The starting design is a 90-residue helical minibinder that rests its second and third helices against the target, an antirestriction protein.

Target sequence: MSYQLALEAAGCEVLDYVEYGCYQGEWLALIRKDGALGVCEGSYGSCSVCDAFEAEFGYLDDEEADYQKRLADFGEGYLPANTFEEMIAKLQKDVENYSYDDDYKSMLNTVINWQKQYGV

Starting binder: SSLAETEEKIREIFEEVLERVEDLRENGARNQKVSKVRFKLRRNSKILDKIPKAGELKDKLMIMLVKLQVAKDKKSIIEALLKAIREFLN

Backbone model:
């Protein structure tokens, strides 16, 4: 996936990637970098007006010499990753603060399940 | 009173968005931080869309925030974001 490629180019091993919403929304990525697990978050869309990855890369030839450097620079903008505790605390606050929080509840459950799966 | 409550809530949303854009200017517009501003606008779309001017500003800010993530000249886009929000709040 596009944001996964950027995170990988930035030195992450992407262990899971989940999107929330339809055509536009949020994503969470479980990553390992430098031996440490963490959670990255961002937003996505369906076109170059509403999706930052498409805006940067939609018109570039992926064989261009600096394509991989551009991916790495883009992915580094999502680092450092949050710890599980940090991400859970952020999402708990979001669930509490927003009456339309079905996605936040789902995102929170995802991070909790990752924490259980990886024993952290 | 319901309209007044909606207008007050919309003002509060854009005041918080303004604070976050000021933080982007002062502390850097990392993709993660910009995404958080986009999250806030998207999550509040139902209430922002109740007033046409507020919905139009939300849509404009969303587009500008995507441009911010990919721009080489982030400062000019940040200043444009601040101007648009301040004009609405005045």
């Amino acid at each position: 996936m596009s944001y996964q490629l950027a995170l990988e180019a930035a030195g992450c091993e992407v262990l899971d990637y989940v999107e929330y919403g339809c055509y536009q929304g949020e994503w969470l990525a479980l990553i390992r970098k430098d031996g440490a697990l963490g959670v990255c978050e961002g937003s996505y869309g369906s076109c170059s007006v509403c999706d930052a990855f498409e805006a940067e890369f939609g018109y570039l030839d992926d064989e261009e010499a600096d394509y991989q450097k551009r991916l790495a620079d883009f992915g580094e903008g999502y680092l450092p990753a949050n710890t599980f505790e940090e991400m859970i605390a952020k999402l708990q606050k979001d669930v509490e603060n927003y009456s339309y929080d079905d996605d936040y509840k789902s995102m929170l459950n995802t991070v909790i399940n990752w924490q259980k799966q990886y024993g952290v | 009173s319901s309209l007044a409550e909606t207008e007050e809530k919309i003002r509060e949303i854009f005041e918080e968005v303004l604070e976050r854009v000021e933080d982007l200017r002062e502390n850097g517009a990392r993709n993660q931080k910009v995404s958080k501003v986009r999250f806030k606008l998207r999550r509040n779309s139902k209430i922002l869309d109740k007033i046409p001017k507020a919905g139009e500003l939300k849509d404009k800010l969303m587009i500008m925030l995507v441009k911010l993530q990919v721009a080489k000249d982030k400062k000019s886009i940040i200043e444009a974001l601040l101007k648009a929000i301040r004009e609405f709040l005045n």

Binder helix 2 runs from the target's helical Gly77 and Tyr78, across strand residues Gly42 and Ser43, to the acidic Glu26 and Asp103. Helix 3 lies along the target's stretch from Val49 to Glu56. All structures and binding outcomes here are computed, and none has been measured. Each trial edits the best binder so far, called the reference.

## Trial 1: Valine 70 to leucine

Binder Val70, in helix 3, sits against target Ala55 and Glu56. With leucine, the binder is predicted to hold the target less firmly. No reliable pose emerges, but the longer side chain may fit poorly against this target helix.

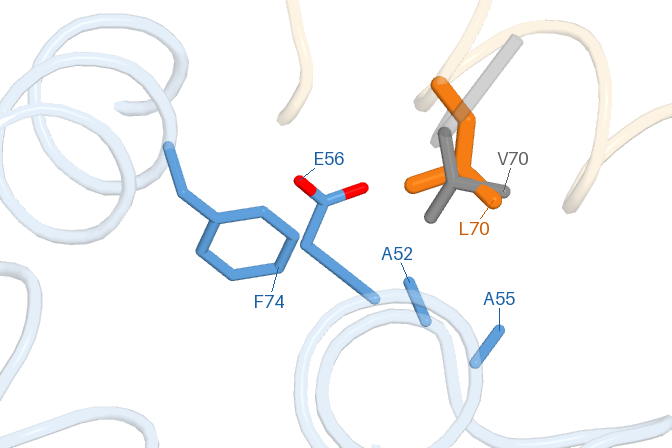
Valine 70 (gray) to leucine (orange), with target Ala55 and Glu56 in blue. These views use one predicted model apiece and draw its polar contacts as dashes; some don't hold up in repeat predictions, and the text doesn't count them.

## Trial 2: Arginine 42 to lysine

Binder Arg42, in helix 2, touches target Gly25 and forms a salt bridge with Glu26. Following the edit, the complex shows impaired predicted binding. The new contacts are uncertain, but lysine keeps the charge, so arginine's reach or broad hydrogen-bonding tip probably matters.

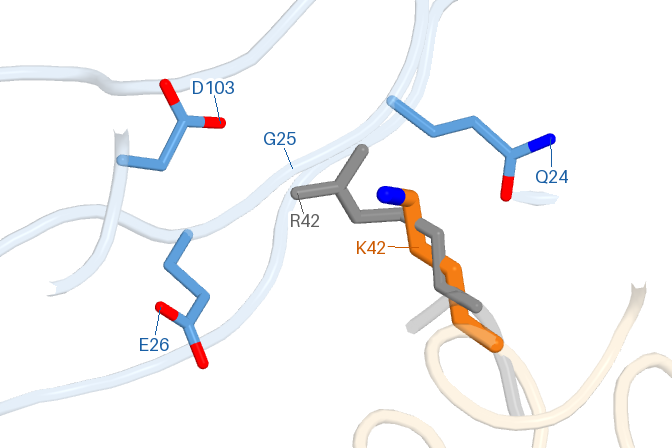
Arginine 42 to lysine, near target Gly25, Glu26 and Asp103.

## Trial 3: Asparagine 31 to leucine, serine 35 to asparagine, arginine 38 to threonine

Along helix 2, binder Asn31 and Arg38 hydrogen-bond to the target backbone at Phe74 and Cys50 respectively, while binder Ser35 touches target Gly42. With these edits, the modelled association seems to deteriorate. The variant cannot be placed reliably, and no single edit can be blamed.

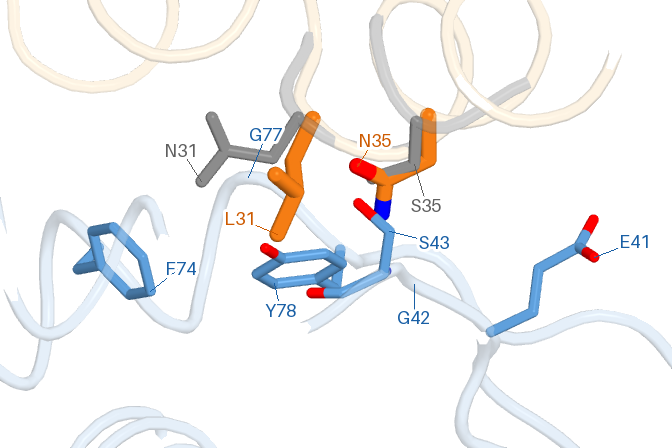
Asparagine 31 to leucine and serine 35 to asparagine, overlaid on the reference pose near target Gly42, Phe74 and Tyr78.

## Trial 4: Serine 35 to leucine

Binder Ser35 lies against the target strand at Gly42. The leucine variant is predicted to engage the target less strongly than the reference does. Its placement is unresolved, though a bulky nonpolar group plausibly suits this partly polar spot poorly.

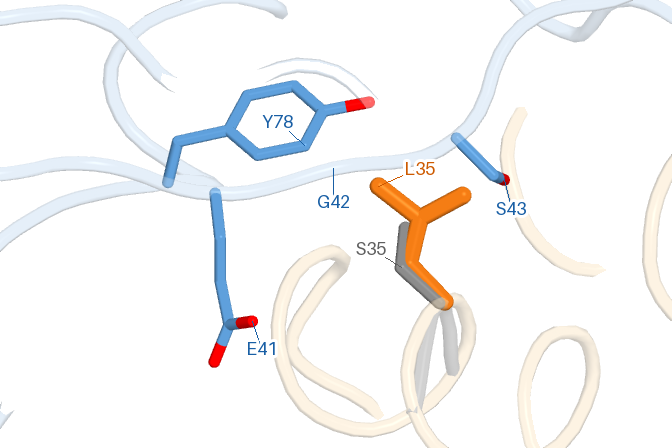
Serine 35 to leucine, overlaid on the reference pose near target Gly42 and Ser43.

## Trial 5: Arginine 43 to tyrosine

Binder Arg43, in helix 2, pairs with target Glu26 and Asp103 and leans on Tyr104. With tyrosine, the binder is expected to grip less firmly. There is no dependable pose, but losing a positive charge among acidic residues is a likely cause.

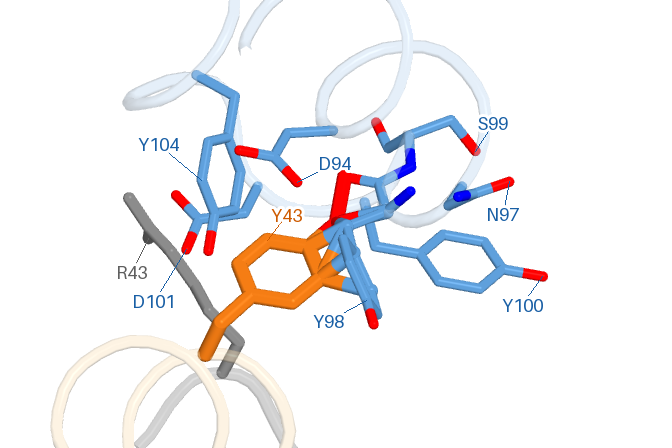
Arginine 43 to tyrosine, near target Asp94, Tyr98 and Tyr104.

## Trial 6: Asparagine 31 to tyrosine

Binder Asn31 bonds to the target backbone at Phe74 and Gly77 and nestles against Tyr78. Following the edit, computed binding is impaired. The new arrangement is unclear; a large ring may be unable to replace the compact amide.

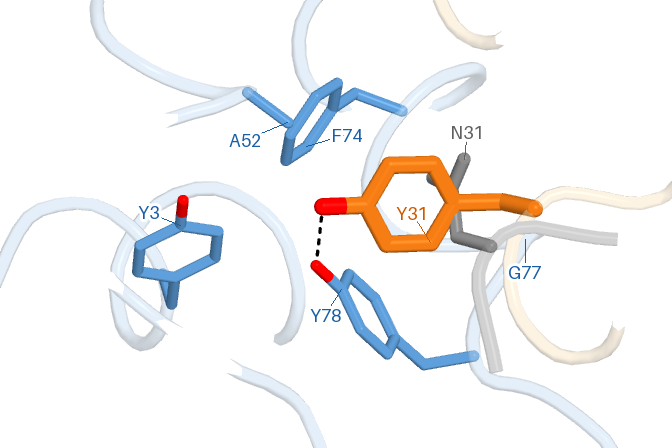
Asparagine 31 to tyrosine, near target Phe74, Gly77 and Tyr78.

## Trial 7: Lysine 46 to arginine

Binder Lys46, in helix 2, makes no consistent contact with the target. With arginine, the predicted association seems to improve, and this variant becomes the reference. Arg46 has no lasting partner either, so the contacts do not explain the gain.

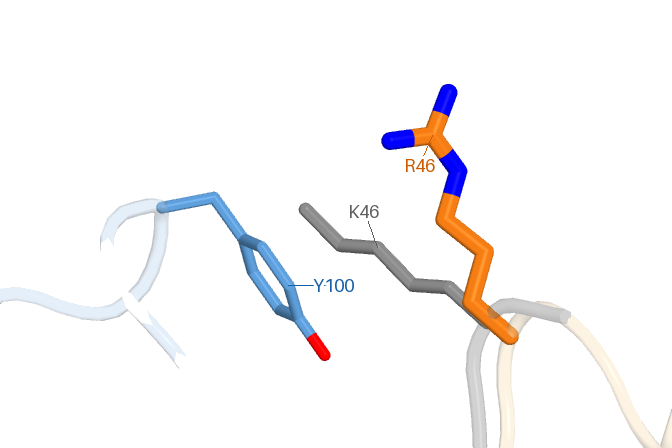
Lysine 46 to arginine, with target Tyr100.

## Trial 8: Serine 35 to aspartate

Binder Ser35 still rests on target Gly42. The aspartate variant is predicted to engage less strongly than the reference. Binder Asp35 and Arg38 both gain hydrogen bonds to target Ser43, but binder Gln32 and Gln69 lose contacts with target Tyr78, which may outweigh the gains.

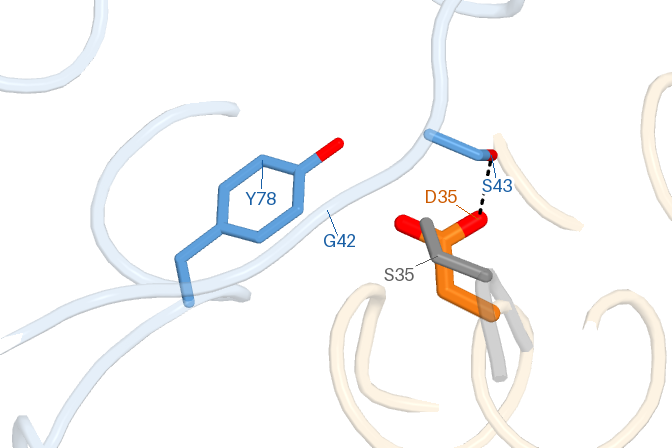
Serine 35 to aspartate, near target Gly42, Ser43 and Tyr78.

## Trial 9: Arginine 38 to lysine

Binder Arg38 touches target Ser43 and bonds to the backbone of Cys50. With lysine, the binder is predicted to hold the target far more firmly, and the edit is carried forward. Lys38 hydrogen-bonds to target Ser43. Binder Arg30 gains a salt bridge and backbone bond to target Glu76, and binder Gln32 bonds to the backbone of target Tyr78. The slimmer side chain may let the helix settle better.

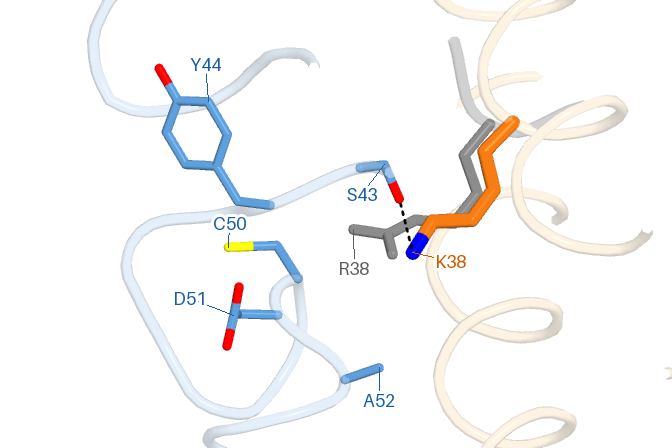
Arginine 38 to lysine, near target Ser43 and Cys50.

## Trial 10: Serine 35 to aspartate

Binder Ser35 touches target Gly42, now with binder Lys38 a helical turn away. Following the edit, predicted binding is about unchanged, and the reference stays. Asp35 bonds to target Tyr78 and the Ser43 backbone, but binder Lys38 loses its hydrogen bond, and binder Arg30 and Arg42 lose salt bridges to target Glu76 and Asp103. Gains and losses appear to cancel.

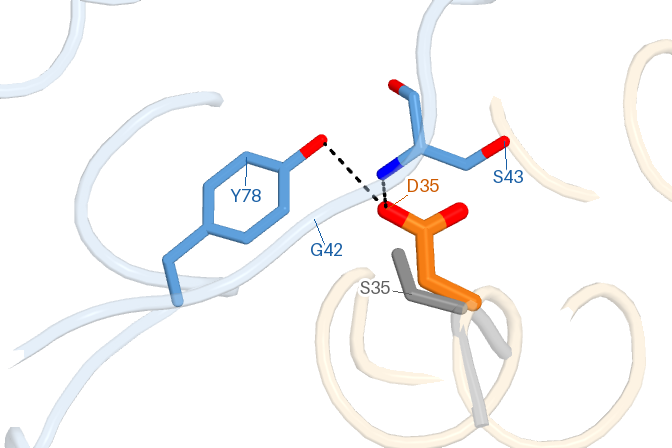
Serine 35 to aspartate, beside target Gly42, Ser43 and Tyr78.

## Trial 11: Arginine 42 to tyrosine

In this reference, binder Arg42 bridges target Glu26 and Asp103, bonds to Tyr104 and touches Gly25. With tyrosine, the modelled association seems to deteriorate sharply. Tyr42 merely rests on target Gln24, and binder Arg30 lets go of target Glu76. A neutral ring probably cannot satisfy this acidic patch.

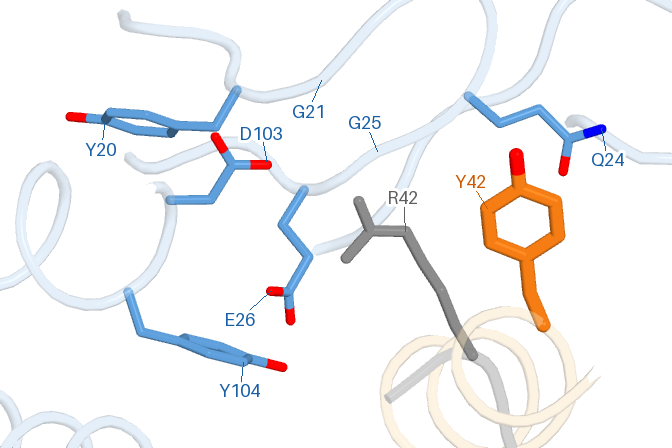
Arginine 42 to tyrosine, near target Gln24, Glu26 and Asp103.

## Trial 12: Glutamine 32 to histidine, arginine 43 to aspartate, glutamine 69 to arginine

Binder Gln32 bonds to the target backbone around Tyr78, binder Arg43 now pairs with target Glu26 and Asp94, and binder Gln69 contacts target Ala52 and Tyr78. The variant is predicted to engage far less strongly than the reference. No trustworthy pose results. Repulsion between Asp43 and the target's acids is plausible, but the edits cannot be separated.

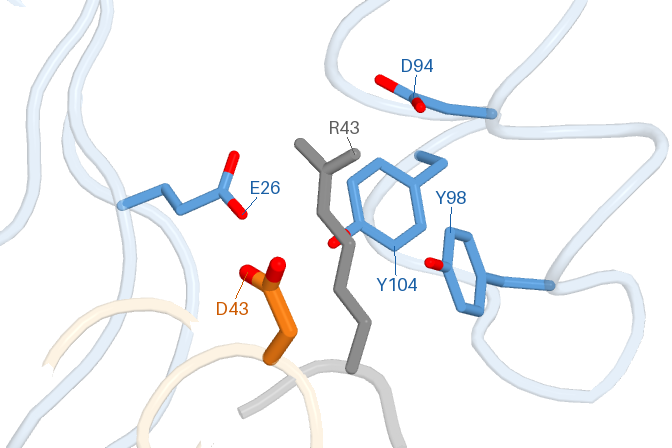
Arginine 43 to aspartate, near target Glu26, Asp94 and Tyr104.

## Trial 13: Serine 35 to aspartate, phenylalanine 39 to serine, isoleucine 77 to valine

Binder Ser35 touches target Gly42, and binder Phe39 covers target Glu26 and Glu41 through Ser43. Binder Ile77, in helix 4, has no regular target contact. With these edits, the binder is predicted to hold more firmly and becomes the reference.

Asp35 hydrogen-bonds to target Ser43 and Tyr78, binder Ser39 bonds to target Glu26 and Ser43, and binder Lys36 gains a salt bridge to target Glu41. Binder Val77 still lacks a partner, and binder Arg30 releases target Glu76. Replacing the ring may make room for a polar network, although no edit alone can take the credit.

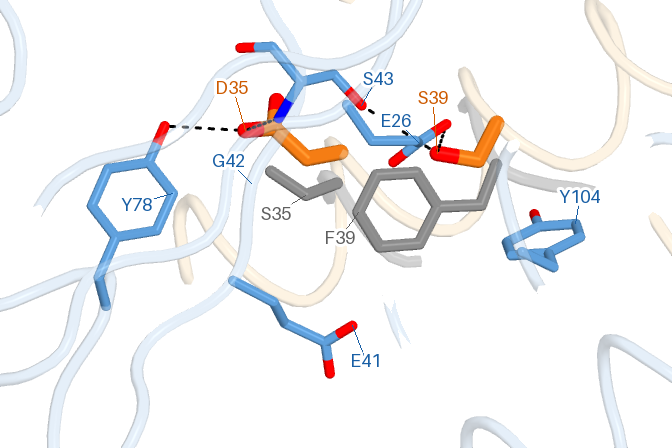
Serine 35 to aspartate and phenylalanine 39 to serine, near target Glu26, Ser43 and Tyr78.

## Trial 14: Isoleucine 63 to glutamine

Binder Ile63, in helix 3, leans on Val49 in a target loop. Following the edit, computed binding is essentially unchanged, so isoleucine stays. Gln63 keeps the contact, suggesting that this spot does not require a wholly nonpolar side chain.

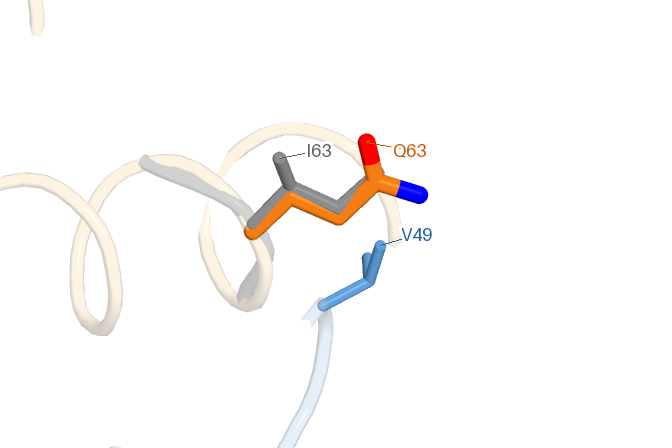
Isoleucine 63 to glutamine, beside target Val49.

## Trial 15: Asparagine 31 to tyrosine

Binder Asn31 still bonds to the target backbone at Phe74 and Gly77. With tyrosine, the predicted association seems to deteriorate greatly. The ring touches target Phe74 but loses the hydrogen bond to it. Binder Gln32 and Asp35 also lose their bonds to target Gly77 and Tyr78 respectively, so the added bulk probably disturbs its neighbours.

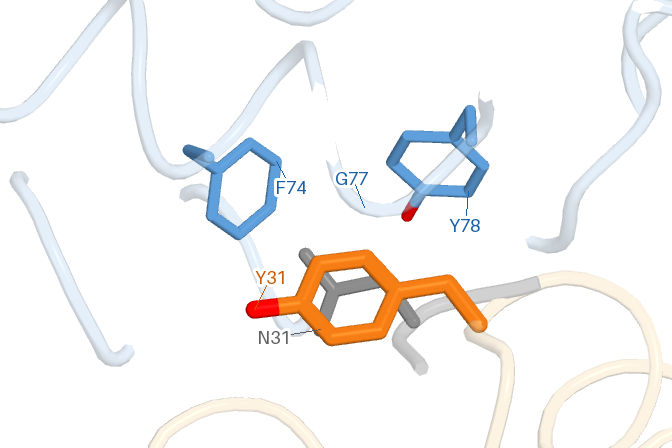
Asparagine 31 to tyrosine, beside target Phe74, Gly77 and Tyr78.

## Trial 16: Aspartate 35 to alanine

Binder Asp35 lies on target Gly42 and bonds to Ser43 and Tyr78. The alanine variant is predicted to engage far less strongly than the reference. Its pose is uncertain, but alanine cannot make side-chain hydrogen bonds, which this version of the interface appears to depend on.

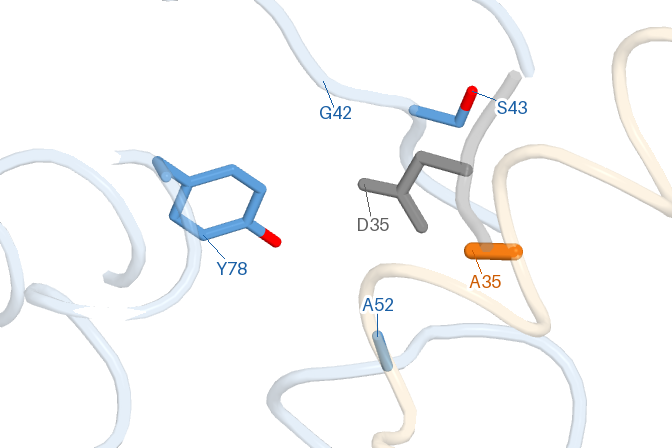
Aspartate 35 to alanine, near target Gly42, Ser43 and Tyr78.

## The best design and what the target favors

The trial 13 variant ranks highest, with predicted binding far better than the start. It carries serine 35 to aspartate, arginine 38 to lysine, phenylalanine 39 to serine, lysine 46 to arginine and isoleucine 77 to valine.

Final binder: SSLAETEEKIREIFEEVLERVEDLRENGARNQKVDKVKSKLRRNSRILDKIPKAGELKDKLMIMLVKLQVAKDKKSVIEALLKAIREFLN

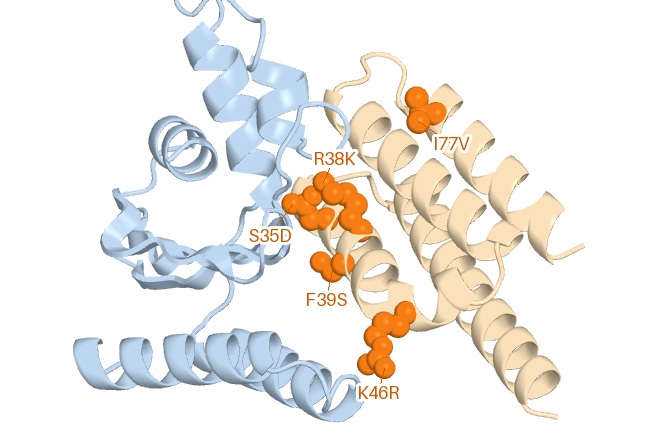
The final complex, with the target pale blue, the binder pale orange and side chains that differ from the start as orange spheres.

The predictions favor a largely polar interface carried by binder helix 2. They prefer a compact amide at position 31, bonded to the target backbone, and arginines at 42 and 43, facing the acidic surface around target Glu26 and Asp103. Between these, binder Asp35 and Ser39 offer short hydrogen-bonding groups to the target's strands. Context matters here, since aspartate alone does not improve on serine. Lysine at binder position 38 and arginine at 46 are also favored, although neither has a steady contact in the final model.

On helix 3, the predictions prefer valine to leucine at 70 and accept isoleucine or glutamine at 63. They argue against tyrosine at binder positions 31, 42 and 43, lysine at 42, leucine at 35, and stripping the carboxylate from Asp35 once its polar network is in place.